Interviewer: What is the target?

Designer: It is a SPOR domain-containing protein, possibly just one domain of it. The site spans a helix, neighbouring strands and loops.

Interviewer: The target sequence is MTKYILVLYMCSMLSNNCPSSHYPGYQFETHTSCVEYGYRLAYGTFKNLEEMEEFEQEYIENSKIVVKFECKEINVPKPIVPPAKPKTNA

The starting design, an 88-residue minibinder, is SYDYLLQILFGPISEEGKKRIVELNKEAIKVVKKYKKKTVEELDEEEVKREFQKLLEKYASEDVSIENAQTILQMNFFILMFLVKIKQ

Predicted structure:
């Protein structure tokens, strides 16, 4: 069964480096829903940076901070009847 | 304004919901500030998640869905992980 996971990256385009990534842990049924949430979380994260002293406006501008994301396709095994005890292996 | 930002992020929410989201974010920032000086090796991510779970339980309400509260907490967790990792 095809699902999508969201992975975010915080990057400096000055150094061309993305020192951290974040996986929120959600699985999405469609690529579109993953992308829509990705834009929301990336934009919200970027705007929230200013609440931290490490992310003064000059630092953000000079380091060219940007939040990027991708939606990765994964395949999740389907549970087998009975529904109370899902199969965990092949 | 900040009201428009909240509508873009979360869709229509009540005035009480907006206030609760602002307060939730302020409390989540306090958690980030508490842990941001840890190294990657020192940081107990599960302890941070438990603190965020307490905030989720406190602030989720008729005016703030669990999903919207989780979005705020995910943003702040992501910022924390970045701050911890850039000090390596």
């Amino acid at each position: 069964m095809t699902k999508y996971i969201l992975v975010l990256y915080m990057c400096s385009m000055l150094s061309n480096n993305c020192p951290s990534s974040h996986y929120p842990g959600y699985q999405f049924e469609t690529h579109t829903s993953c992308v829509e949430y990705g834009y929301r979380l990336a934009y919200g994260t970027f705007k929230n940076l200013e609440e931290m002293e490490e992310f003064e406006q000059e630092y953000i501008e000079n380091s060219k901070i940007v939040v990027k994301f991708e939606c990765k396709e994964i395949n999740v095994p389907k549970p087998i009847v009975p529904p109370a005890k899902p199969k965990t292996n092949a | 304004s900040y009201d428009y930002l909240l509508q873009i992020l979360f869709g229509p929410i009540s005035e009480e919901g907006k206030k609760r989201i602002v307060e939730l974010n302020k409390e989540a920032i306090k958690v980030v500030k508490k842990y941001k000086k840890k190294t990657v090796e020192e940081l107990d991510e599960e302890e941070v998640k438990r603190e965020f779970q307490k905030l989720l339980e406190k602030y989720a309400s008729e005016d703030v869905s669990i999903e919207n509260a989780q979005t705020i907490l995910q943003m702040n967790f992501f910022i924390l992980m970045f701050l911890v990792k850039i000090k390596q």

How are edits judged?

Designer: Each is compared with the best design so far. All structures and outcomes are computed, and none is confirmed by experiment.

Interviewer: What happens to the binder with p.Lys36Ile and p.Phe78Gly?

Designer: Predicted affinity decreases, so neither is kept. In the binder's second helix, position 36 loses its salt bridges to the target's Glu53 and Glu54. In its fourth, Phe78 packs against target residues including Leu8, Met10 and His22, and glycine leaves that space nearly empty. Either loss could matter.

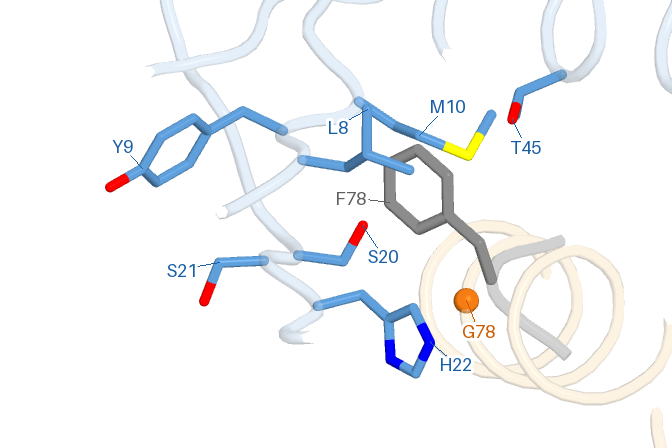
The edit p.Phe78Gly near target Leu8, Met10 and His22, with the old side chain gray, the new orange and target residues blue. The close-ups each come from a single predicted structure, whose polar contacts are dashed; the text counts only contacts that most of the models share.

Interviewer: And p.Ile29Arg with p.Phe78Tyr?

Designer: The pair is predicted to improve binding and is carried forward. Arg29, in the second helix, keeps contact with the target's Met52 and brings positive charge near an acidic loop. Tyr78 stays against Leu8 and His22 and hydrogen-bonds to the backbone of target Tyr23. This trial cannot separate their contributions.

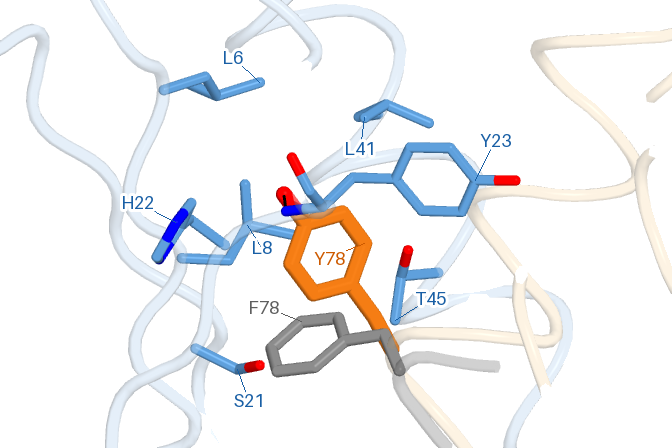
The edit p.Phe78Tyr with target Leu8, His22 and Tyr23.

Interviewer: What about p.Tyr4Trp with p.Phe10Lys?

Designer: Predicted affinity increases, and both join the best design so far. Neither old residue has a steady contact. Trp4, in the first helix, lies along the target's Tyr43, Gly44, Lys47 and Asn48 and hydrogen-bonds to Glu51. Lys10, in a loop, sits by the like-charged target Arg40, so the broad tryptophan ring seems the likelier contributor.

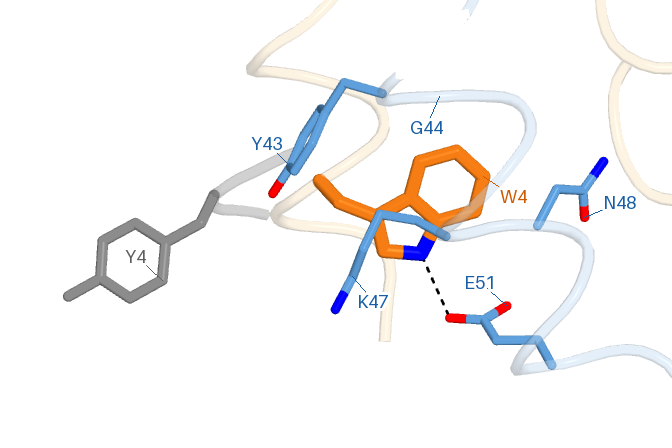
The edit p.Tyr4Trp with target Tyr43, Lys47 and Glu51, the old binder overlaid on the new pose.

Interviewer: How does p.Met75Gln fare?

Designer: It is predicted to impair binding severely and is dropped. Met75, in the fourth helix, rests on the target's Gly44 and Asn48. Glutamine hydrogen-bonds to Thr45 and Asn48, but the pose shifts and the binder's first helix exchanges contacts. In this setting, the new bonds apparently don't compensate.

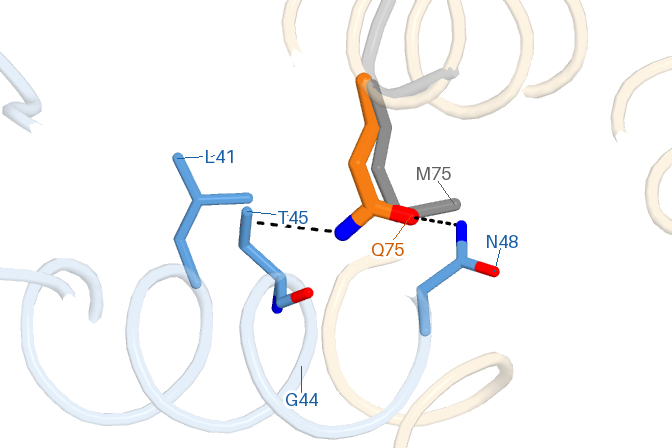
The edit p.Met75Gln with target Gly44, Thr45 and Asn48, the old binder overlaid on the new pose.

Interviewer: Next come p.Lys49Val and p.Ile86Tyr.

Designer: Predicted affinity holds about level, so neither is adopted. Val49, in the third helix, still touches the target's Tyr23 and Pro24 but loses lysine's hydrogen bond to the Pro24 backbone. Tyr86, near the binder's end, keeps isoleucine's Met10 contact and bonds to the backbone at Met10, Ser12 and Asn17. Gain and loss may cancel.

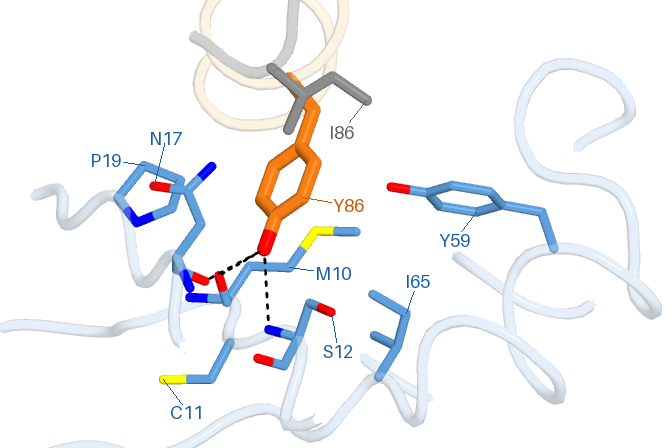
The edit p.Ile86Tyr with target Met10, Ser12 and Asn17.

Interviewer: What do p.Lys33Tyr and p.Met75Tyr do?

Designer: They are predicted to diminish binding greatly and are discarded. Position 33, in the second helix, only grazes the target either way. Tyr75 reaches the target's His22 and Thr45, the pose moves, and binder Trp4 loses Tyr43, Lys47 and Glu51. The ring may be too bulky for methionine's place.

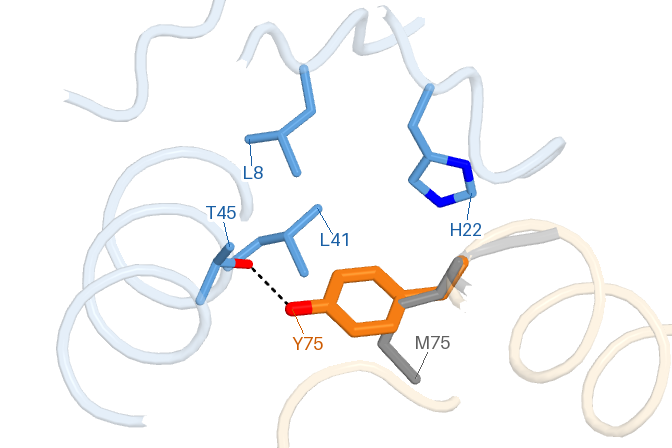
The edit p.Met75Tyr with target His22 and Thr45, the old binder overlaid on the new pose.

Interviewer: And p.Lys10Arg alone?

Designer: Predicted binding is essentially unchanged, and lysine stays. As the pose shifts, position 10 leaves the target's Arg40 for Tyr26 and Tyr37. Arginine suits aromatic neighbours, but escaping the like charge brings no evident net benefit.

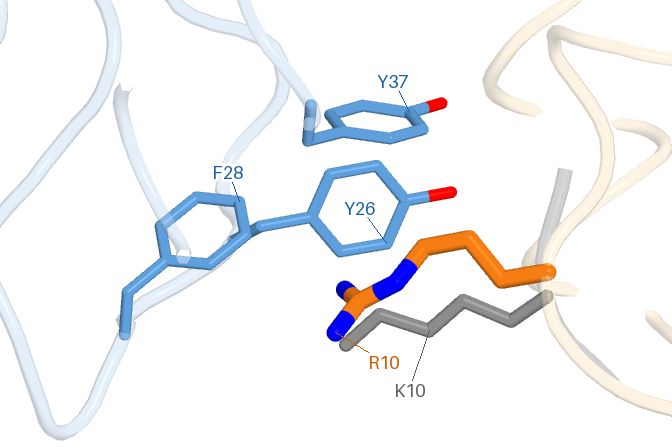
The edit p.Lys10Arg with target Tyr26 and Tyr37, the old binder overlaid on the new pose.

Interviewer: What about its loop neighbour, with p.Leu9Phe?

Designer: Predicted affinity decreases, so leucine remains. Both side chains merely brush the target's Arg40, which explains little. The cost may be indirect, since binder Ile8 loses its packing on Arg40 and binder Glu67 its salt bridge there.

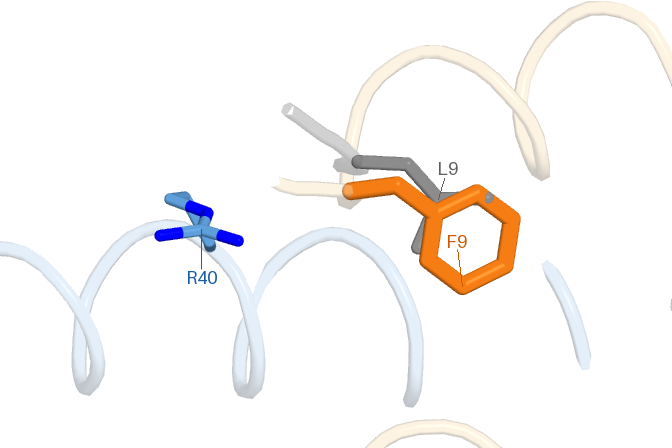
The edit p.Leu9Phe beside target Arg40.

Interviewer: How about p.Asn25Gln with p.Lys49Ala?

Designer: Predicted affinity barely moves, and neither is kept. The longer Gln25, in the second helix, hydrogen-bonds to the target's Asn48, which asparagine only skims. Ala49 retains contact with Pro24 but gives up the backbone bond and Tyr23. This may be another even trade.

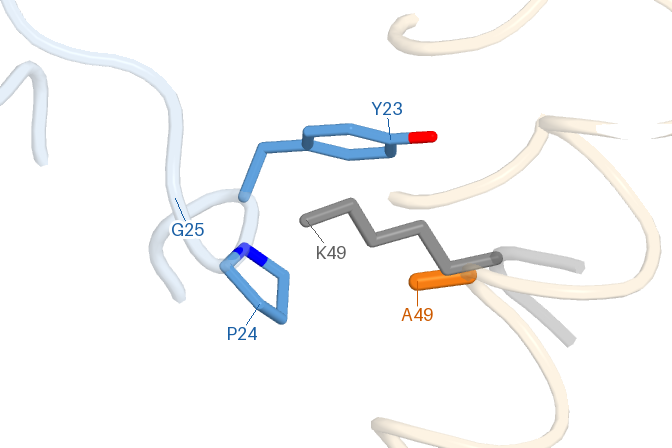
The edit p.Lys49Ala with target Tyr23 and Pro24.

Interviewer: Then p.Leu83Asn with p.Ile86Tyr?

Designer: Predicted affinity decreases sharply, and the pair is dropped. Leu83, in the fourth helix, packs against the target's Glu54 and Phe55, while asparagine keeps only Phe55. Tyr86 touches Pro19 without its earlier backbone bonds. Since that tyrosine is tolerated in another pairing, I suspect the polar residue at 83.

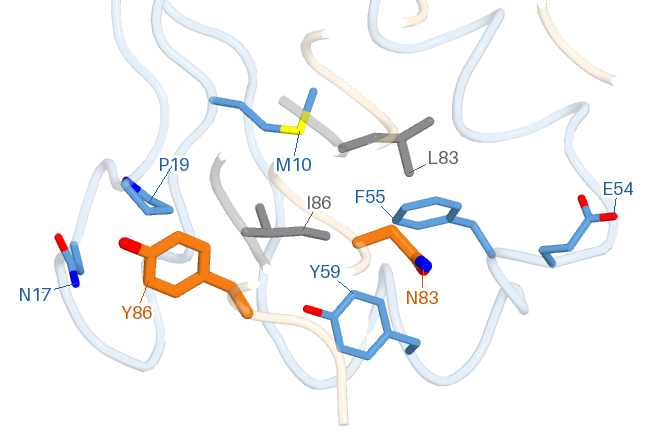
The edits p.Leu83Asn and p.Ile86Tyr with target Pro19, Glu54 and Phe55.

Interviewer: What does the reversal p.Tyr78Phe do?

Designer: It is predicted to boost binding and gives a new best design so far. Without the hydroxyl, the bonds to the target's Leu6 and Tyr23 backbone disappear. The pose shifts, and the ring adds Tyr9, Met10, Ser20 and Thr45 to its contacts. This pocket seems to prefer a plain ring, which hints that Arg29 drives the earlier paired gain.

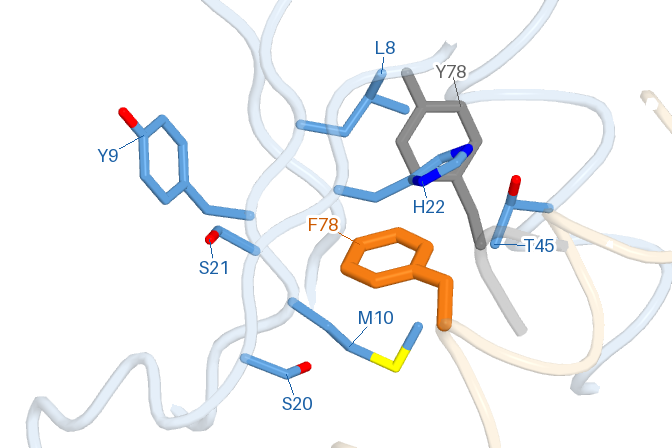
The edit p.Tyr78Phe with target Tyr9, Met10, Ser20 and Thr45.

Interviewer: And p.Leu83Val with p.Ile86Val?

Designer: Together they are predicted to impair binding heavily, so both are set aside. Val83 loses the target's Glu54, and Val86 scarcely reaches Pro19, where isoleucine packs. Both remain hydrophobic, so reach may matter, though valine also suits helices less well than leucine.

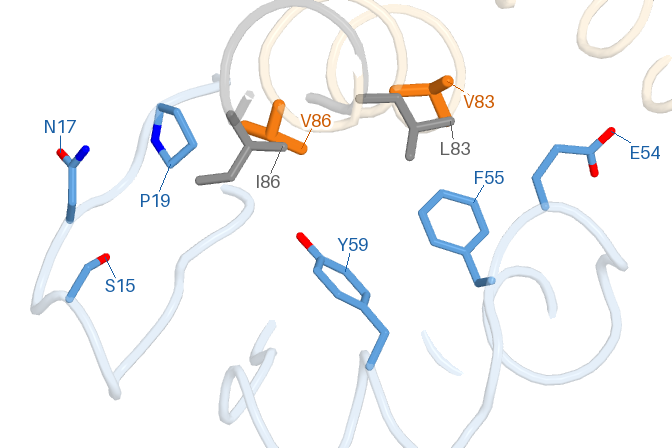
The edits p.Leu83Val and p.Ile86Val with target Pro19, Glu54 and Phe55.

Interviewer: What about p.Lys36Ser with p.Met75Gln?

Designer: Predicted affinity stays about the same, and neither is adopted. Ser36 replaces the salt bridges with a hydrogen bond to the target's Glu54. Gln75 again bonds to Thr45 and Asn48, now without a pose shift. Its earlier penalty therefore seems to depend on context, perhaps on position 78 or 36.

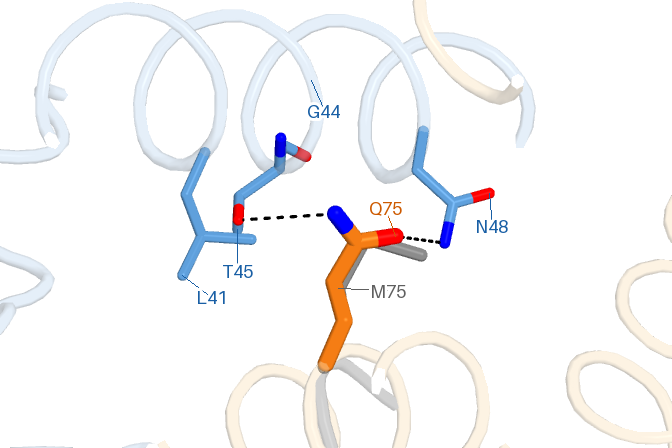
The edit p.Met75Gln with target Thr45 and Asn48.

Interviewer: Next are p.Lys36Arg and p.Lys85Ile.

Designer: Predicted affinity decreases steeply, and both are dropped. Arg36 keeps the salt bridge to the target's Glu54 but loses Glu53. Ile85, late in the fourth helix, adds Ser20 to lysine's Pro19 contact, while binder Gln7 lets go of Arg40. Given serine's tolerance at 36, the lost bridge alone hardly explains this.

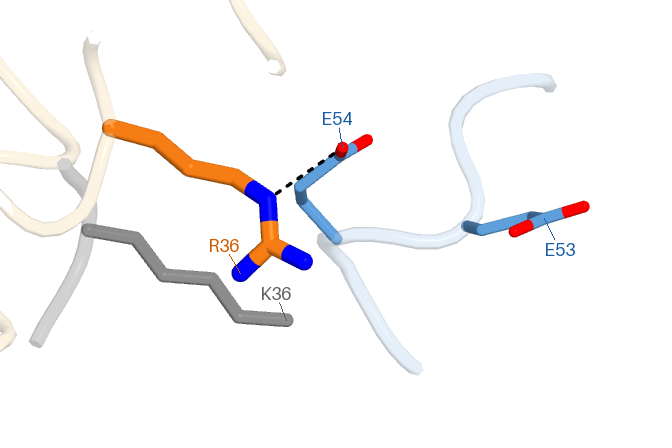
The edit p.Lys36Arg with target Glu53 and Glu54.

Interviewer: How do p.Leu9Gln and p.Arg29Trp fare?

Designer: They leave predicted binding much as it is and are not kept. Gln9 gains a bond through its backbone to the target's Arg40. Trp29 loses the salt bridge that arginine now makes with Glu51, but packs there and retains Asn48 and Met52. Packing may substitute for charge.

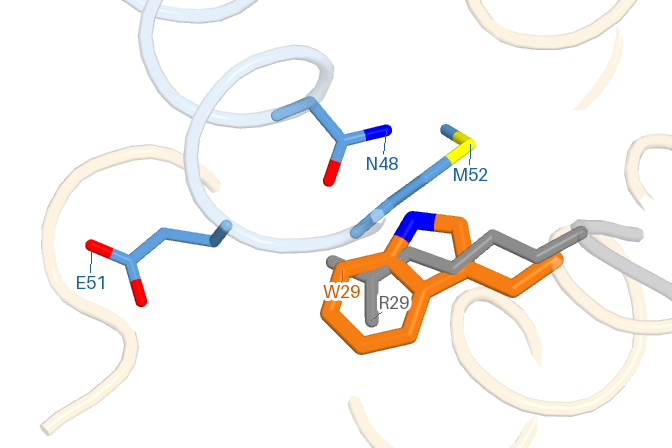
The edit p.Arg29Trp with target Asn48, Glu51 and Met52.

Interviewer: And p.Asn76Tyr with p.Phe82Met?

Designer: These fourth-helix edits are predicted to diminish binding greatly, so neither stays. Tyr76 preserves the hydrogen bond to the target's Asn48 and adds packing on Met52. Met82 keeps Met10 and Phe55 and finds Ser20 and Leu49, but loses phenylalanine's Cys11, Pro19 and Ile65. A flexible chain may fill this hydrophobic hollow less well, though Tyr76 could also contribute.

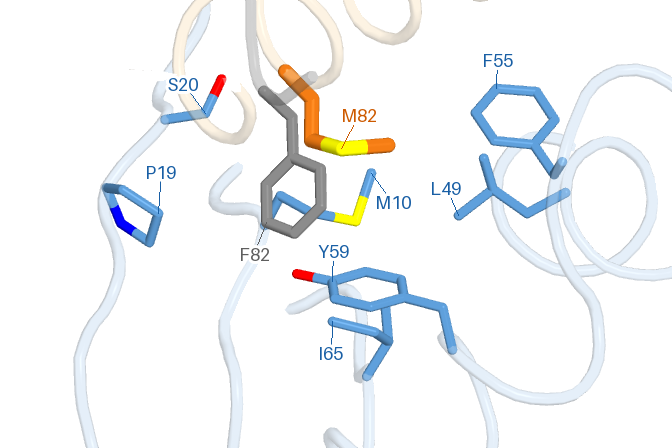
The edit p.Phe82Met with target Met10, Pro19, Phe55 and Ile65.

Interviewer: What if p.Phe82Met comes with p.Phe78Tyr?

Designer: Predicted affinity decreases, and both phenylalanines remain. The pose shifts, Tyr78 returns to the target's Tyr23 backbone, and Met82 packs only against Met10 and Leu49. Tyrosine is already the less favored ring at 78, so methionine's share is uncertain.

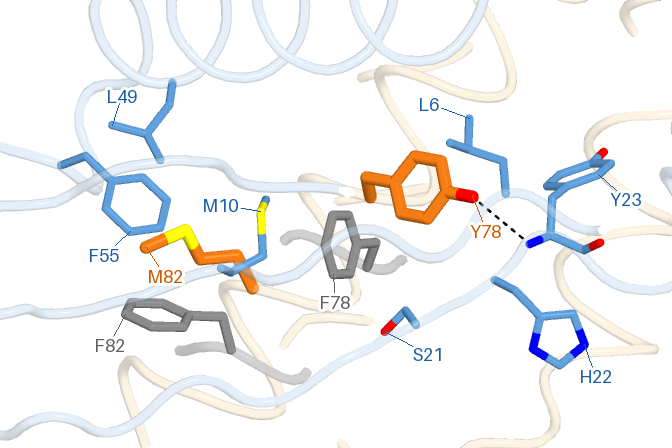
The edits p.Phe78Tyr and p.Phe82Met with target Met10, Tyr23 and Leu49.

Interviewer: What does p.Trp4Gln do?

Designer: It is predicted to impair binding severely, so tryptophan stays. Glutamine retains the hydrogen bond to the target's Glu51 and contact with Lys47, but loses Tyr43, Gly44 and Asn48. This single edit suggests that the ring's broad packing is what counts.

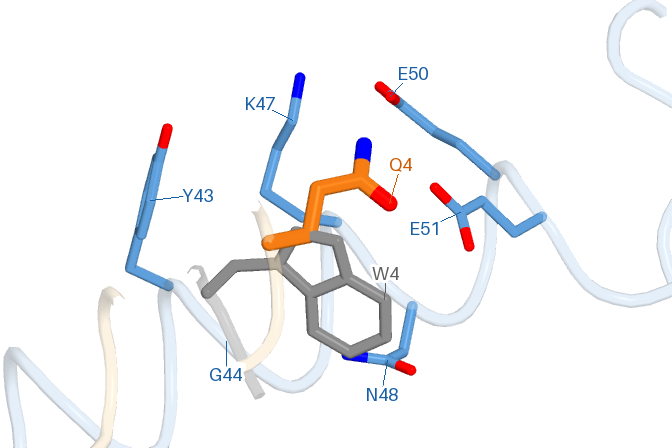
The edit p.Trp4Gln with target Tyr43, Gly44, Asn48 and Glu51.

Interviewer: And p.Lys33Ala with p.Gln88Glu?

Designer: Predicted affinity decreases sharply, and neither is kept. Lys33 now forms a salt bridge with the target's Glu53, which alanine cannot, while the terminal Gln88 has no stable contact. Making the binder more negative may hurt near an acidic loop, but the new complex is too uncertain to read contacts from.

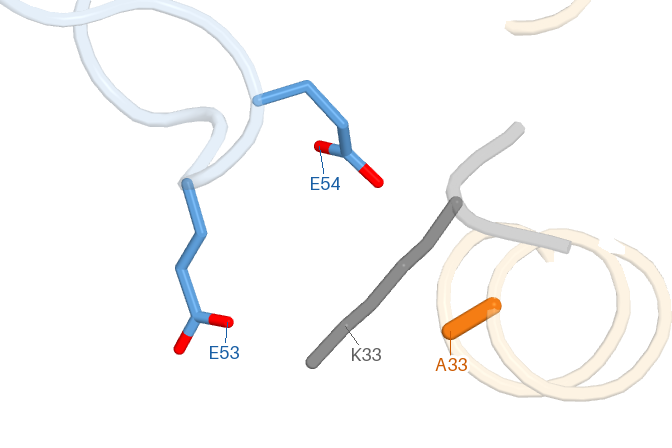
The edit p.Lys33Ala with target Glu53 and Glu54.

Interviewer: Which design is best overall?

Designer: The one carrying p.Tyr4Trp, p.Phe10Lys and p.Ile29Arg, with Phe78 restored. It is predicted to bind far better than the start, with a confidently modelled interface.

Its sequence is SYDWLLQILKGPISEEGKKRIVELNKEARKVVKKYKKKTVEELDEEEVKREFQKLLEKYASEDVSIENAQTILQMNFFILMFLVKIKQ

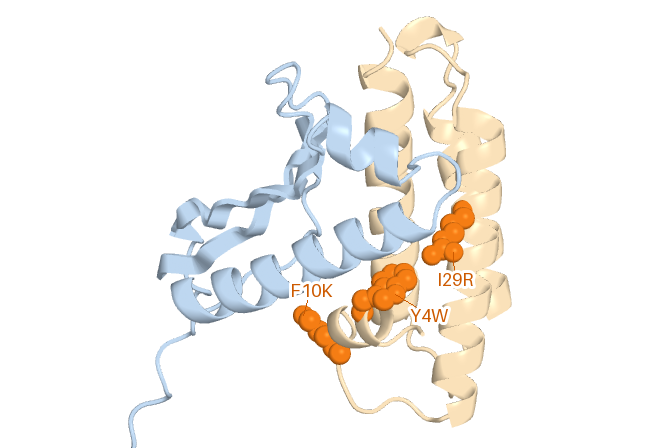
The final complex, with the target pale blue, the binder pale orange and side chains that differ from the start as orange spheres.

Interviewer: So what does this target want from a binder?

Designer: The predictions favor broad packing, most clearly from tryptophan at binder position 4, against the target's helix, and phenylalanine at 78, by its Leu8, Met10 and His22. Paired edits also support Phe82, Leu83 and Ile86 around the target's Met10, Pro19 and Phe55. Methionine is the safest choice at 75.

Binder Arg29, Lys33 and Lys36 complement the target's Glu51, Glu53 and Glu54, although the charges at 29 and 36 appear replaceable. The predictions argue against shrinking the hydrophobic side chains, placing bulky rings at 9 or 75, and giving up packing for extra hydrogen bonds.